# Side-chain changes in a minibinder against a GyrI-like protein

The target was a GyrI-like domain-containing protein from Bacillaceae.

Target sequence: MKIVTLNEKRLVGFRVVCETLEGYQQEIPRALEKLTQHIEDINHVVNSNTIYGIFKVDAVPEEDGYWKCVEVETYDNTPHDMEQIILKQGSYAALDYDGPPQRIQLAYESLHQWSKGNNLERNLNAWTIEKYEKIESSRIECTIYDPIK

Starting binder sequence: SLEEEIEAARERARELEAKIKNGDASPEVLRELRDVSIELYDLMQEAGYDGFFPGAQVAIYARAYRYRKR

All structures and outcomes described here were computed rather than measured, and experiments might show different effects on binding.

## Trial 1: F53D

Binder Phe53, in the loop before helix 3, lay against target Gln25 and Pro29. With F53D adopted, the target was predicted to be held far more tightly, and this design became the reference. Asp53 rested on target Ile28 and formed a salt bridge with Lys68. Pairing with that lysine, which a phenyl ring cannot do, probably contributed, although contacts also changed elsewhere, including a new hydrogen bond from binder Arg10 to target Gln25.

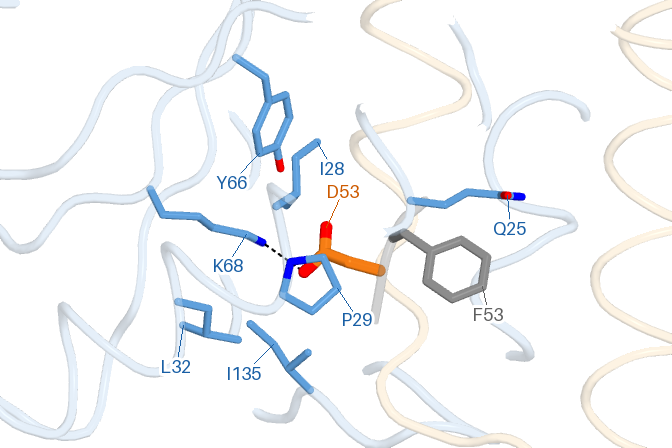
F53D near target Gln25, Ile28, Pro29 and Lys68, with the old side chain gray, the new one orange and target residues blue. The close-ups each come from a single predicted structure, whose polar contacts are dashed; a bond that most other predictions lack is treated as absent in the text.

## Trial 2: R10F

In helix 1, binder Arg10 formed a salt bridge with target Glu22 and a hydrogen bond with Gln25. The model estimated that R10F left binding about the same, and the reference stood. Phe10 kept only the packing against Glu22. The lost polar bonds apparently contributed little, perhaps because water competes for both partners.

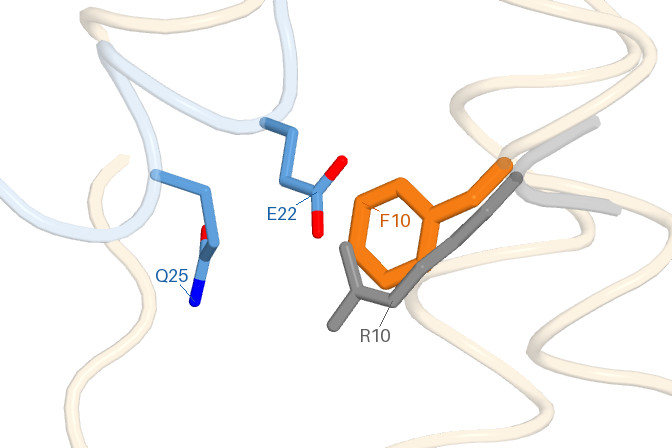
R10F beside target Glu22 and Gln25.

## Trial 3: G55F and Q57Y

Two helix 3 residues changed together: Gly55, which grazed target Ile28 and Tyr66, and Gln57, which hydrogen-bonded to the backbone of target Gln102. With both installed, the design was predicted to be a far poorer binder and was discarded. Phe55 reached target Pro101, Ile104, Tyr132 and Ile140, while Tyr57 lay on Gln105 without the backbone bond. Binder Pro54 occupied that same hydrophobic patch in the reference, so crowding was plausible, but neither change was tested alone.

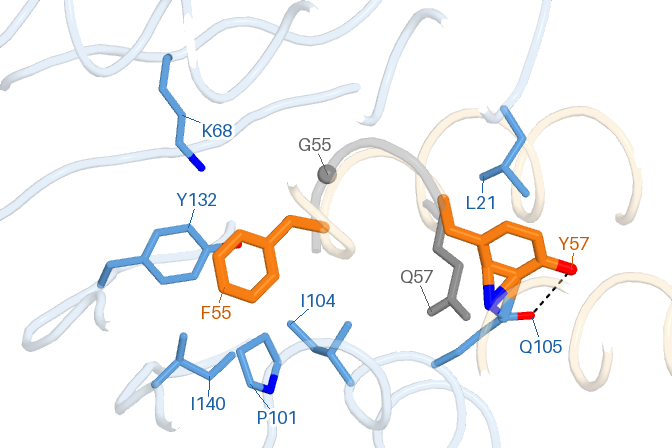
G55F and Q57Y among target Pro101, Ile104, Gln105, Tyr132 and Ile140.

## Trial 4: R34K

Binder Arg34, in helix 2, lay along target Gln105 and Leu106 and paired with Glu109. R34K came out as probably indistinguishable from the reference in predicted binding and was not kept. Lysine gave up the Leu106 contact but preserved the salt bridge, suggesting that either long, positive side chain could serve.

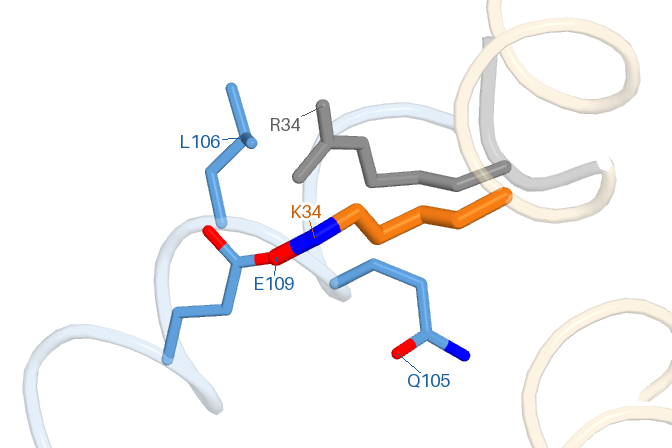
R34K beside target Gln105, Leu106 and Glu109.

## Trial 5: K21Y

Binder Lys21, in helix 1, formed a salt bridge with target Glu19. K21Y was notable for scarcely moving predicted binding, and the reference remained. Tyr21 only brushed Glu19, so this ion pair seemed dispensable.

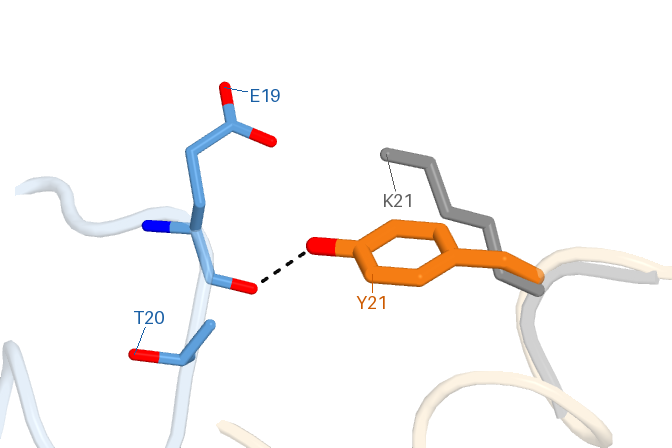
K21Y near target Glu19 and Thr20.

## Trial 6: F52W and R63Q

Binder Phe52, in the loop, touched target Ser137. Arg63, in helix 3, hydrogen-bonded to target Tyr24 and the backbone of Cys18 and Glu19, and paired with Asp64. Together, the changes were predicted to make the binder neither tighter nor looser, and neither was kept. Trp52 lay on target Gln25 instead, while Gln63 retained the Cys18 and Tyr24 bonds without the salt bridge. Both may have been tolerated, or their effects may have cancelled.

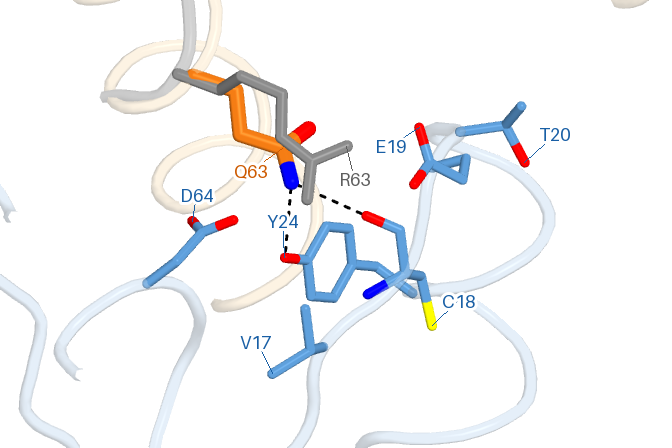
R63Q among target Cys18, Glu19, Tyr24 and Asp64.

## Trial 7: E17K

Binder Glu17, in helix 1, sat against target Thr20 and Leu21 and hydrogen-bonded to the Leu21 backbone. Were E17K adopted, the predicted hold on the target would be far weaker, so it was rejected. Lys17 made only glancing contact, and binder Arg10 and Lys21 lost polar bonds as well. A carboxylate can accept a hydrogen bond from a backbone NH whereas lysine cannot, which probably explained much of the loss.

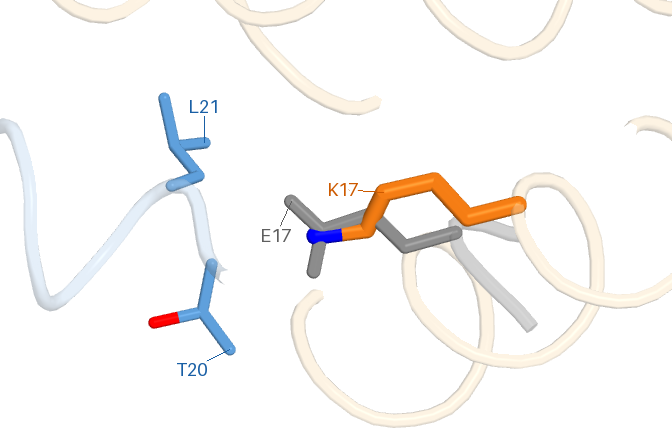
E17K beside target Thr20 and Leu21.

## Trial 8: A59L

Binder Ala59, in helix 3, rested on target Tyr24. By the model's estimate, A59L diminished binding, and alanine stayed. Leu59 additionally reached target Phe55 and Tyr66, but its neighbour Ile60 lost contact with target Thr20 and Tyr24. The larger side chain may have kept the helix from seating closely.

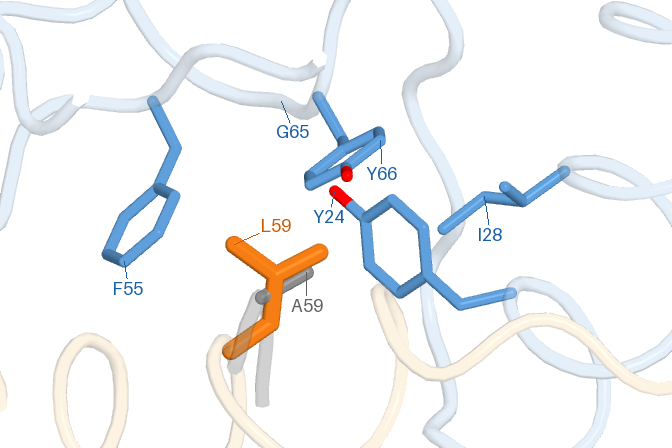
A59L among target Tyr24, Phe55 and Tyr66.

## Trial 9: P54F and R66N

At the start of helix 3, binder Pro54 nestled among target Pro101, Ile104, Tyr132 and Ile140. Further along, Arg66 paired with target Asp64, touched Asp58 and Ala59, and hydrogen-bonded to the Val57 backbone. Carrying P54F and R66N, the design was predicted to be a greatly inferior binder and was dropped. The binder shifted on the target, with Phe54 touching only Pro101 and Asn66 keeping only the backbone bond. Poor fit of the ring, the lost salt bridge or both could have been responsible.

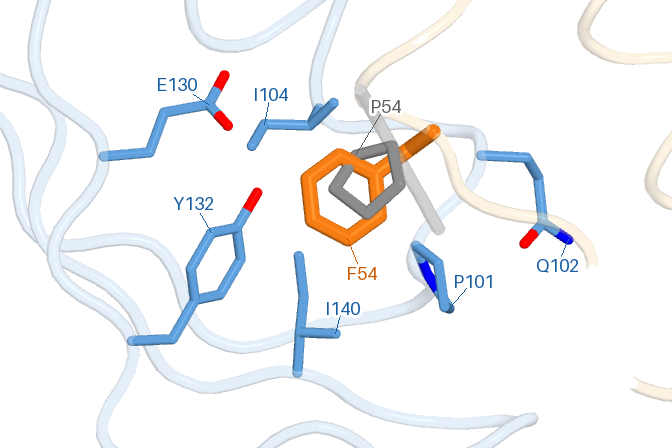
P54F near target Pro101, Ile104, Tyr132 and Ile140.

## Trial 10: V58S and R63K

In helix 3, binder Val58 contacted target Phe55, Tyr66 and Tyr108, while Arg63 bonded to target Cys18, Glu19, Tyr24 and Asp64. V58S with R63K emerged as probably tighter than the reference in the prediction, and both were carried forward. Ser58 stayed against Phe55 and hydrogen-bonded to target Gln105 and Glu130, while Lys63 formed salt bridges with both Glu19 and Asp64. The hydroxyl plausibly satisfied polar groups within an otherwise aromatic site, and the lysine suited its acidic neighbours, but the gain could not be assigned to either.

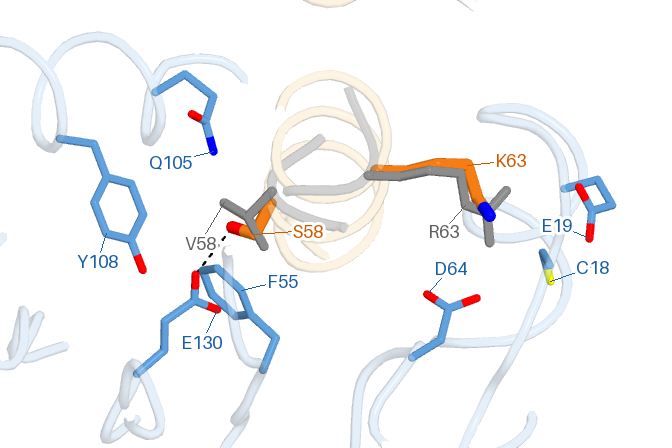
V58S and R63K with target Glu19, Phe55, Asp64, Gln105 and Glu130.

## Trial 11: Y61I

Binder Tyr61, in helix 3, made only marginal contact with target Gln105. Y61I was notable for improving predicted binding, and it joined the reference. Ile61 settled against Gln105, suggesting that a compact aliphatic group fitted here better than a long aromatic one.

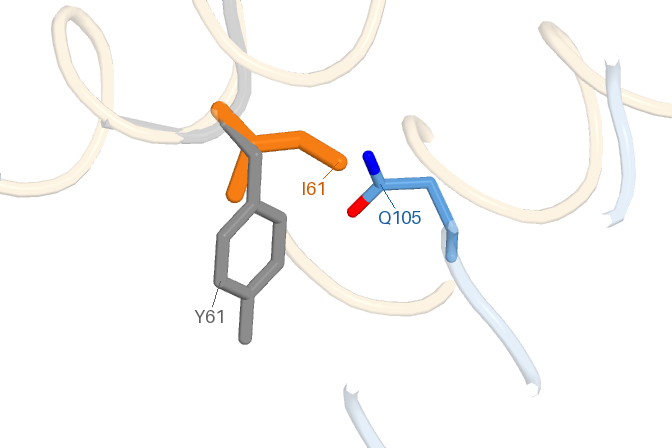
Y61I beside target Gln105.

## Trial 12: F52P

Binder Phe52 still lay on target Ser137. F52P was expected to make the binder looser than the reference and was not retained. Pro52 had no persistent target contact, and the backbone of binder Gly51 lost its hydrogen bond to Ser137. Since tryptophan had appeared tolerable here, alongside R63Q, proline's restriction of the loop backbone was a plausible cause.

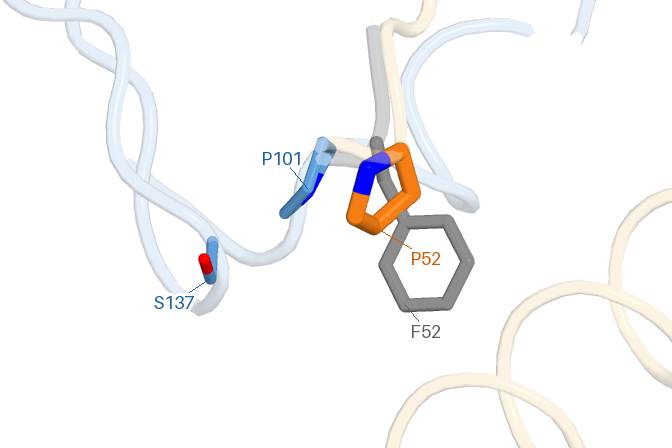
F52P near target Pro101 and Ser137.

## Trial 13: S58G

Binder Ser58 touched target Phe55 and hydrogen-bonded to Gln105 and Glu130. With S58G in place, the target was predicted to be held far more weakly, and serine remained. Gly58 made neither bond, and binder Ala59 lost contact with target Tyr66. The result supported a role for the hydroxyl, although glycine probably also left a gap and destabilized the helix.

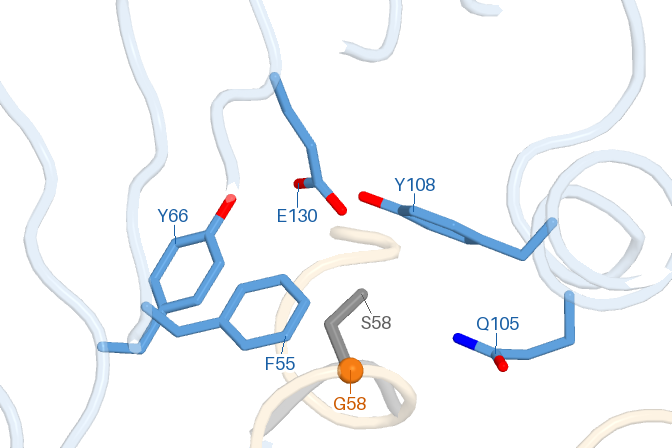
S58G among target Phe55, Tyr66, Gln105 and Glu130.

## Trial 14: S37L

Binder Ser37, in helix 2, lay just within reach of target Leu21. The model estimated that S37L reduced binding, so the reference stood. Leu37 did meet Leu21, but binder Glu17 lost its bond to that residue's backbone and its contact with target Thr20. The added bulk apparently disturbed a more valuable interaction.

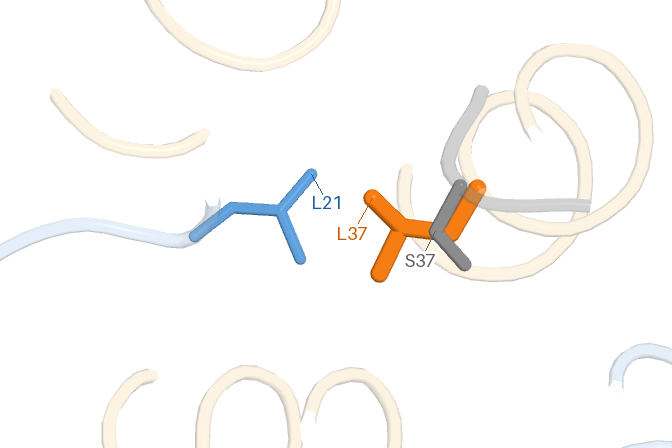
S37L beside target Leu21.

## Trial 15: A62R

Binder Ala62, in helix 3, rested on target Phe55. With A62R installed, the design was predicted to be a roughly equivalent binder, and the change was not adopted. Arg62 added packing on target Tyr108, a hydrogen bond to Gln105 and a salt bridge with Glu109. Binder Lys63 meanwhile lost its pairing with target Glu19, so gains and losses may have balanced.

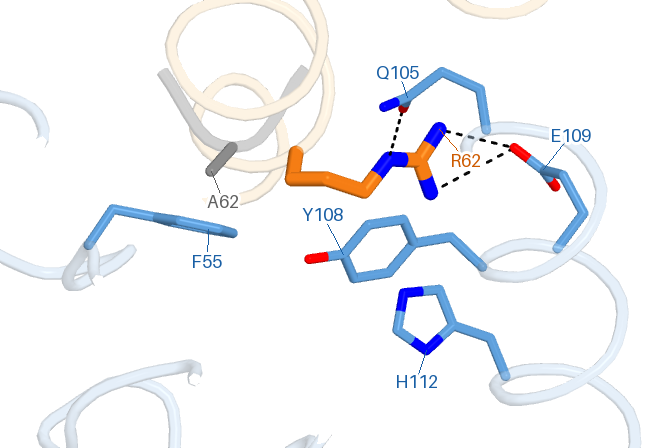
A62R near target Phe55, Gln105, Tyr108 and Glu109, with the old binder laid onto the new pose.

## Trial 16: P54T

Binder Pro54, in the patch formed by target Pro101, Ile104, Tyr132 and Ile140, was now changed alone. P54T registered as probably looser than the reference in the prediction and was set aside. Thr54 hydrogen-bonded to Tyr132 but lost Ile140, and the preceding binder loop lost its contacts with target Ser137. Consistent with the earlier phenylalanine variant, proline's compact, rigid ring seemed both to fit the patch and to position the loop.

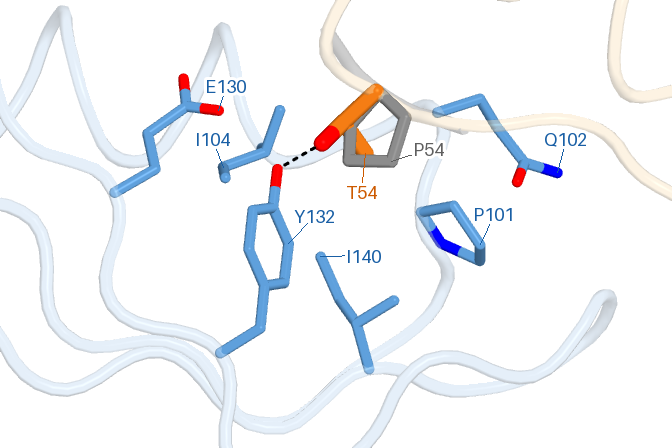
P54T among target Pro101, Ile104, Tyr132 and Ile140.

## Trial 17: R34S

Binder Arg34 still lay along target Gln105 and Leu106 and paired with Glu109. R34S was notable for impairing predicted binding, and arginine was retained. Ser34 merely skimmed Gln105, and binder Ile61 also lost contact with that residue. Because lysine had been tolerated, the position probably needed reach and positive charge more than arginine specifically.

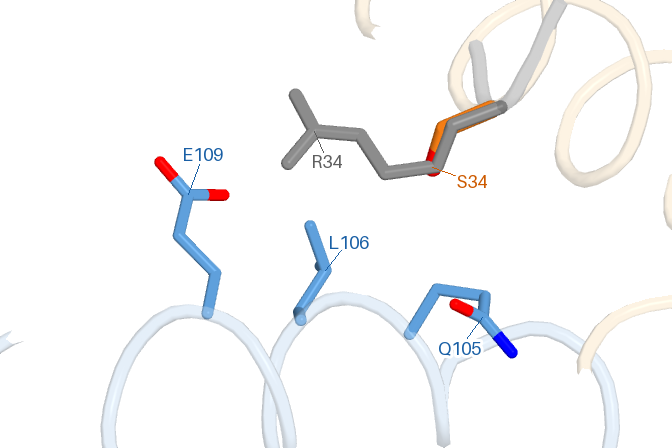
R34S beside target Gln105, Leu106 and Glu109.

## Trial 18: S37E

Binder Ser37, at the edge of target Leu21, was changed again. S37E was predicted to make a looser binder than the reference and was rejected. Glu37 touched Leu21, while binder Glu17 lost contact with target Thr20 and binder Ile61 with target Gln105. As leucine and glutamate had both fared worse, size seemed a likelier cause than charge.

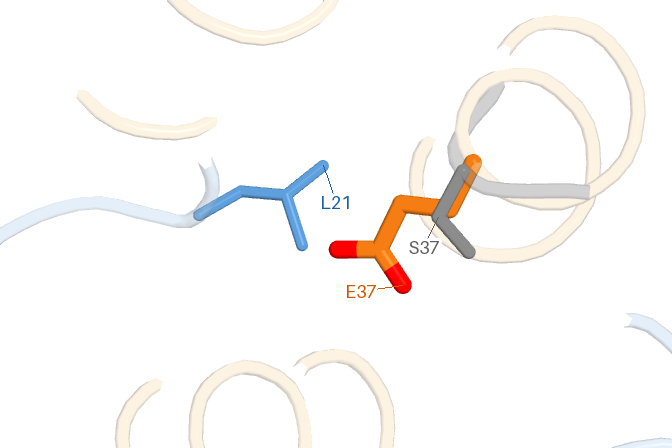
S37E beside target Leu21.

## The best design and what the target favored

The best design was the reference established in trial 11, carrying F53D, V58S, Y61I and R63K. It was predicted to bind far better than the starting design, with a confidently modelled interface.

Final binder sequence: SLEEEIEAARERARELEAKIKNGDASPEVLRELRDVSIELYDLMQEAGYDGFDPGAQSAIIAKAYRYRKR

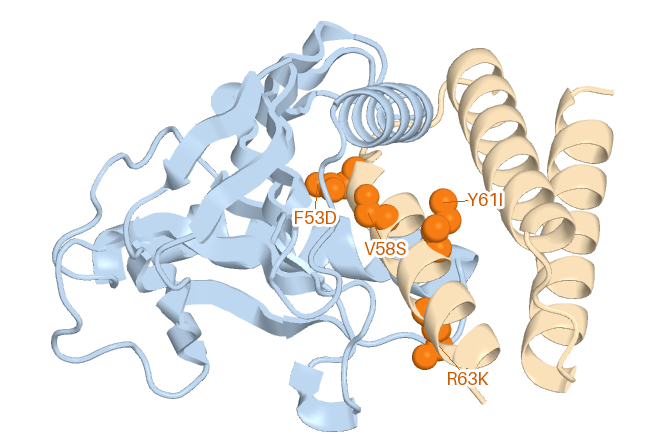
The final complex, with the target pale blue, the binder pale orange and side chains that differ from the start as orange spheres.

The predictions favored an interface centred on binder helix 3 and its preceding loop. They favored aspartate at 53 facing target Lys68, proline at 54 in the hydrophobic patch around target Ile104 and Tyr132, and serine at 58 bonding to target Gln105 and Glu130. Alanine suited 59, against target Tyr24, and isoleucine suited 61, against Gln105. Lysine at 63 complemented target Glu19 and Asp64, although its benefit was never isolated.

On the other helices, the predictions favored glutamate at 17 for the backbone of target Leu21, a long positive side chain at 34 for target Glu109, and a small residue at 37. The salt bridges from binder positions 10 and 21 appeared individually expendable.

The predictions argued against charge reversal at 17, proline at 52, glycine at 58, a short side chain at 34 and added bulk at 37 or 59. The paired changes G55F with Q57Y and P54F with R66N were also strongly disfavored. Overall, they favored compact, chemically matched side chains that left neighbouring contacts intact over larger ones that simply touched more of the target.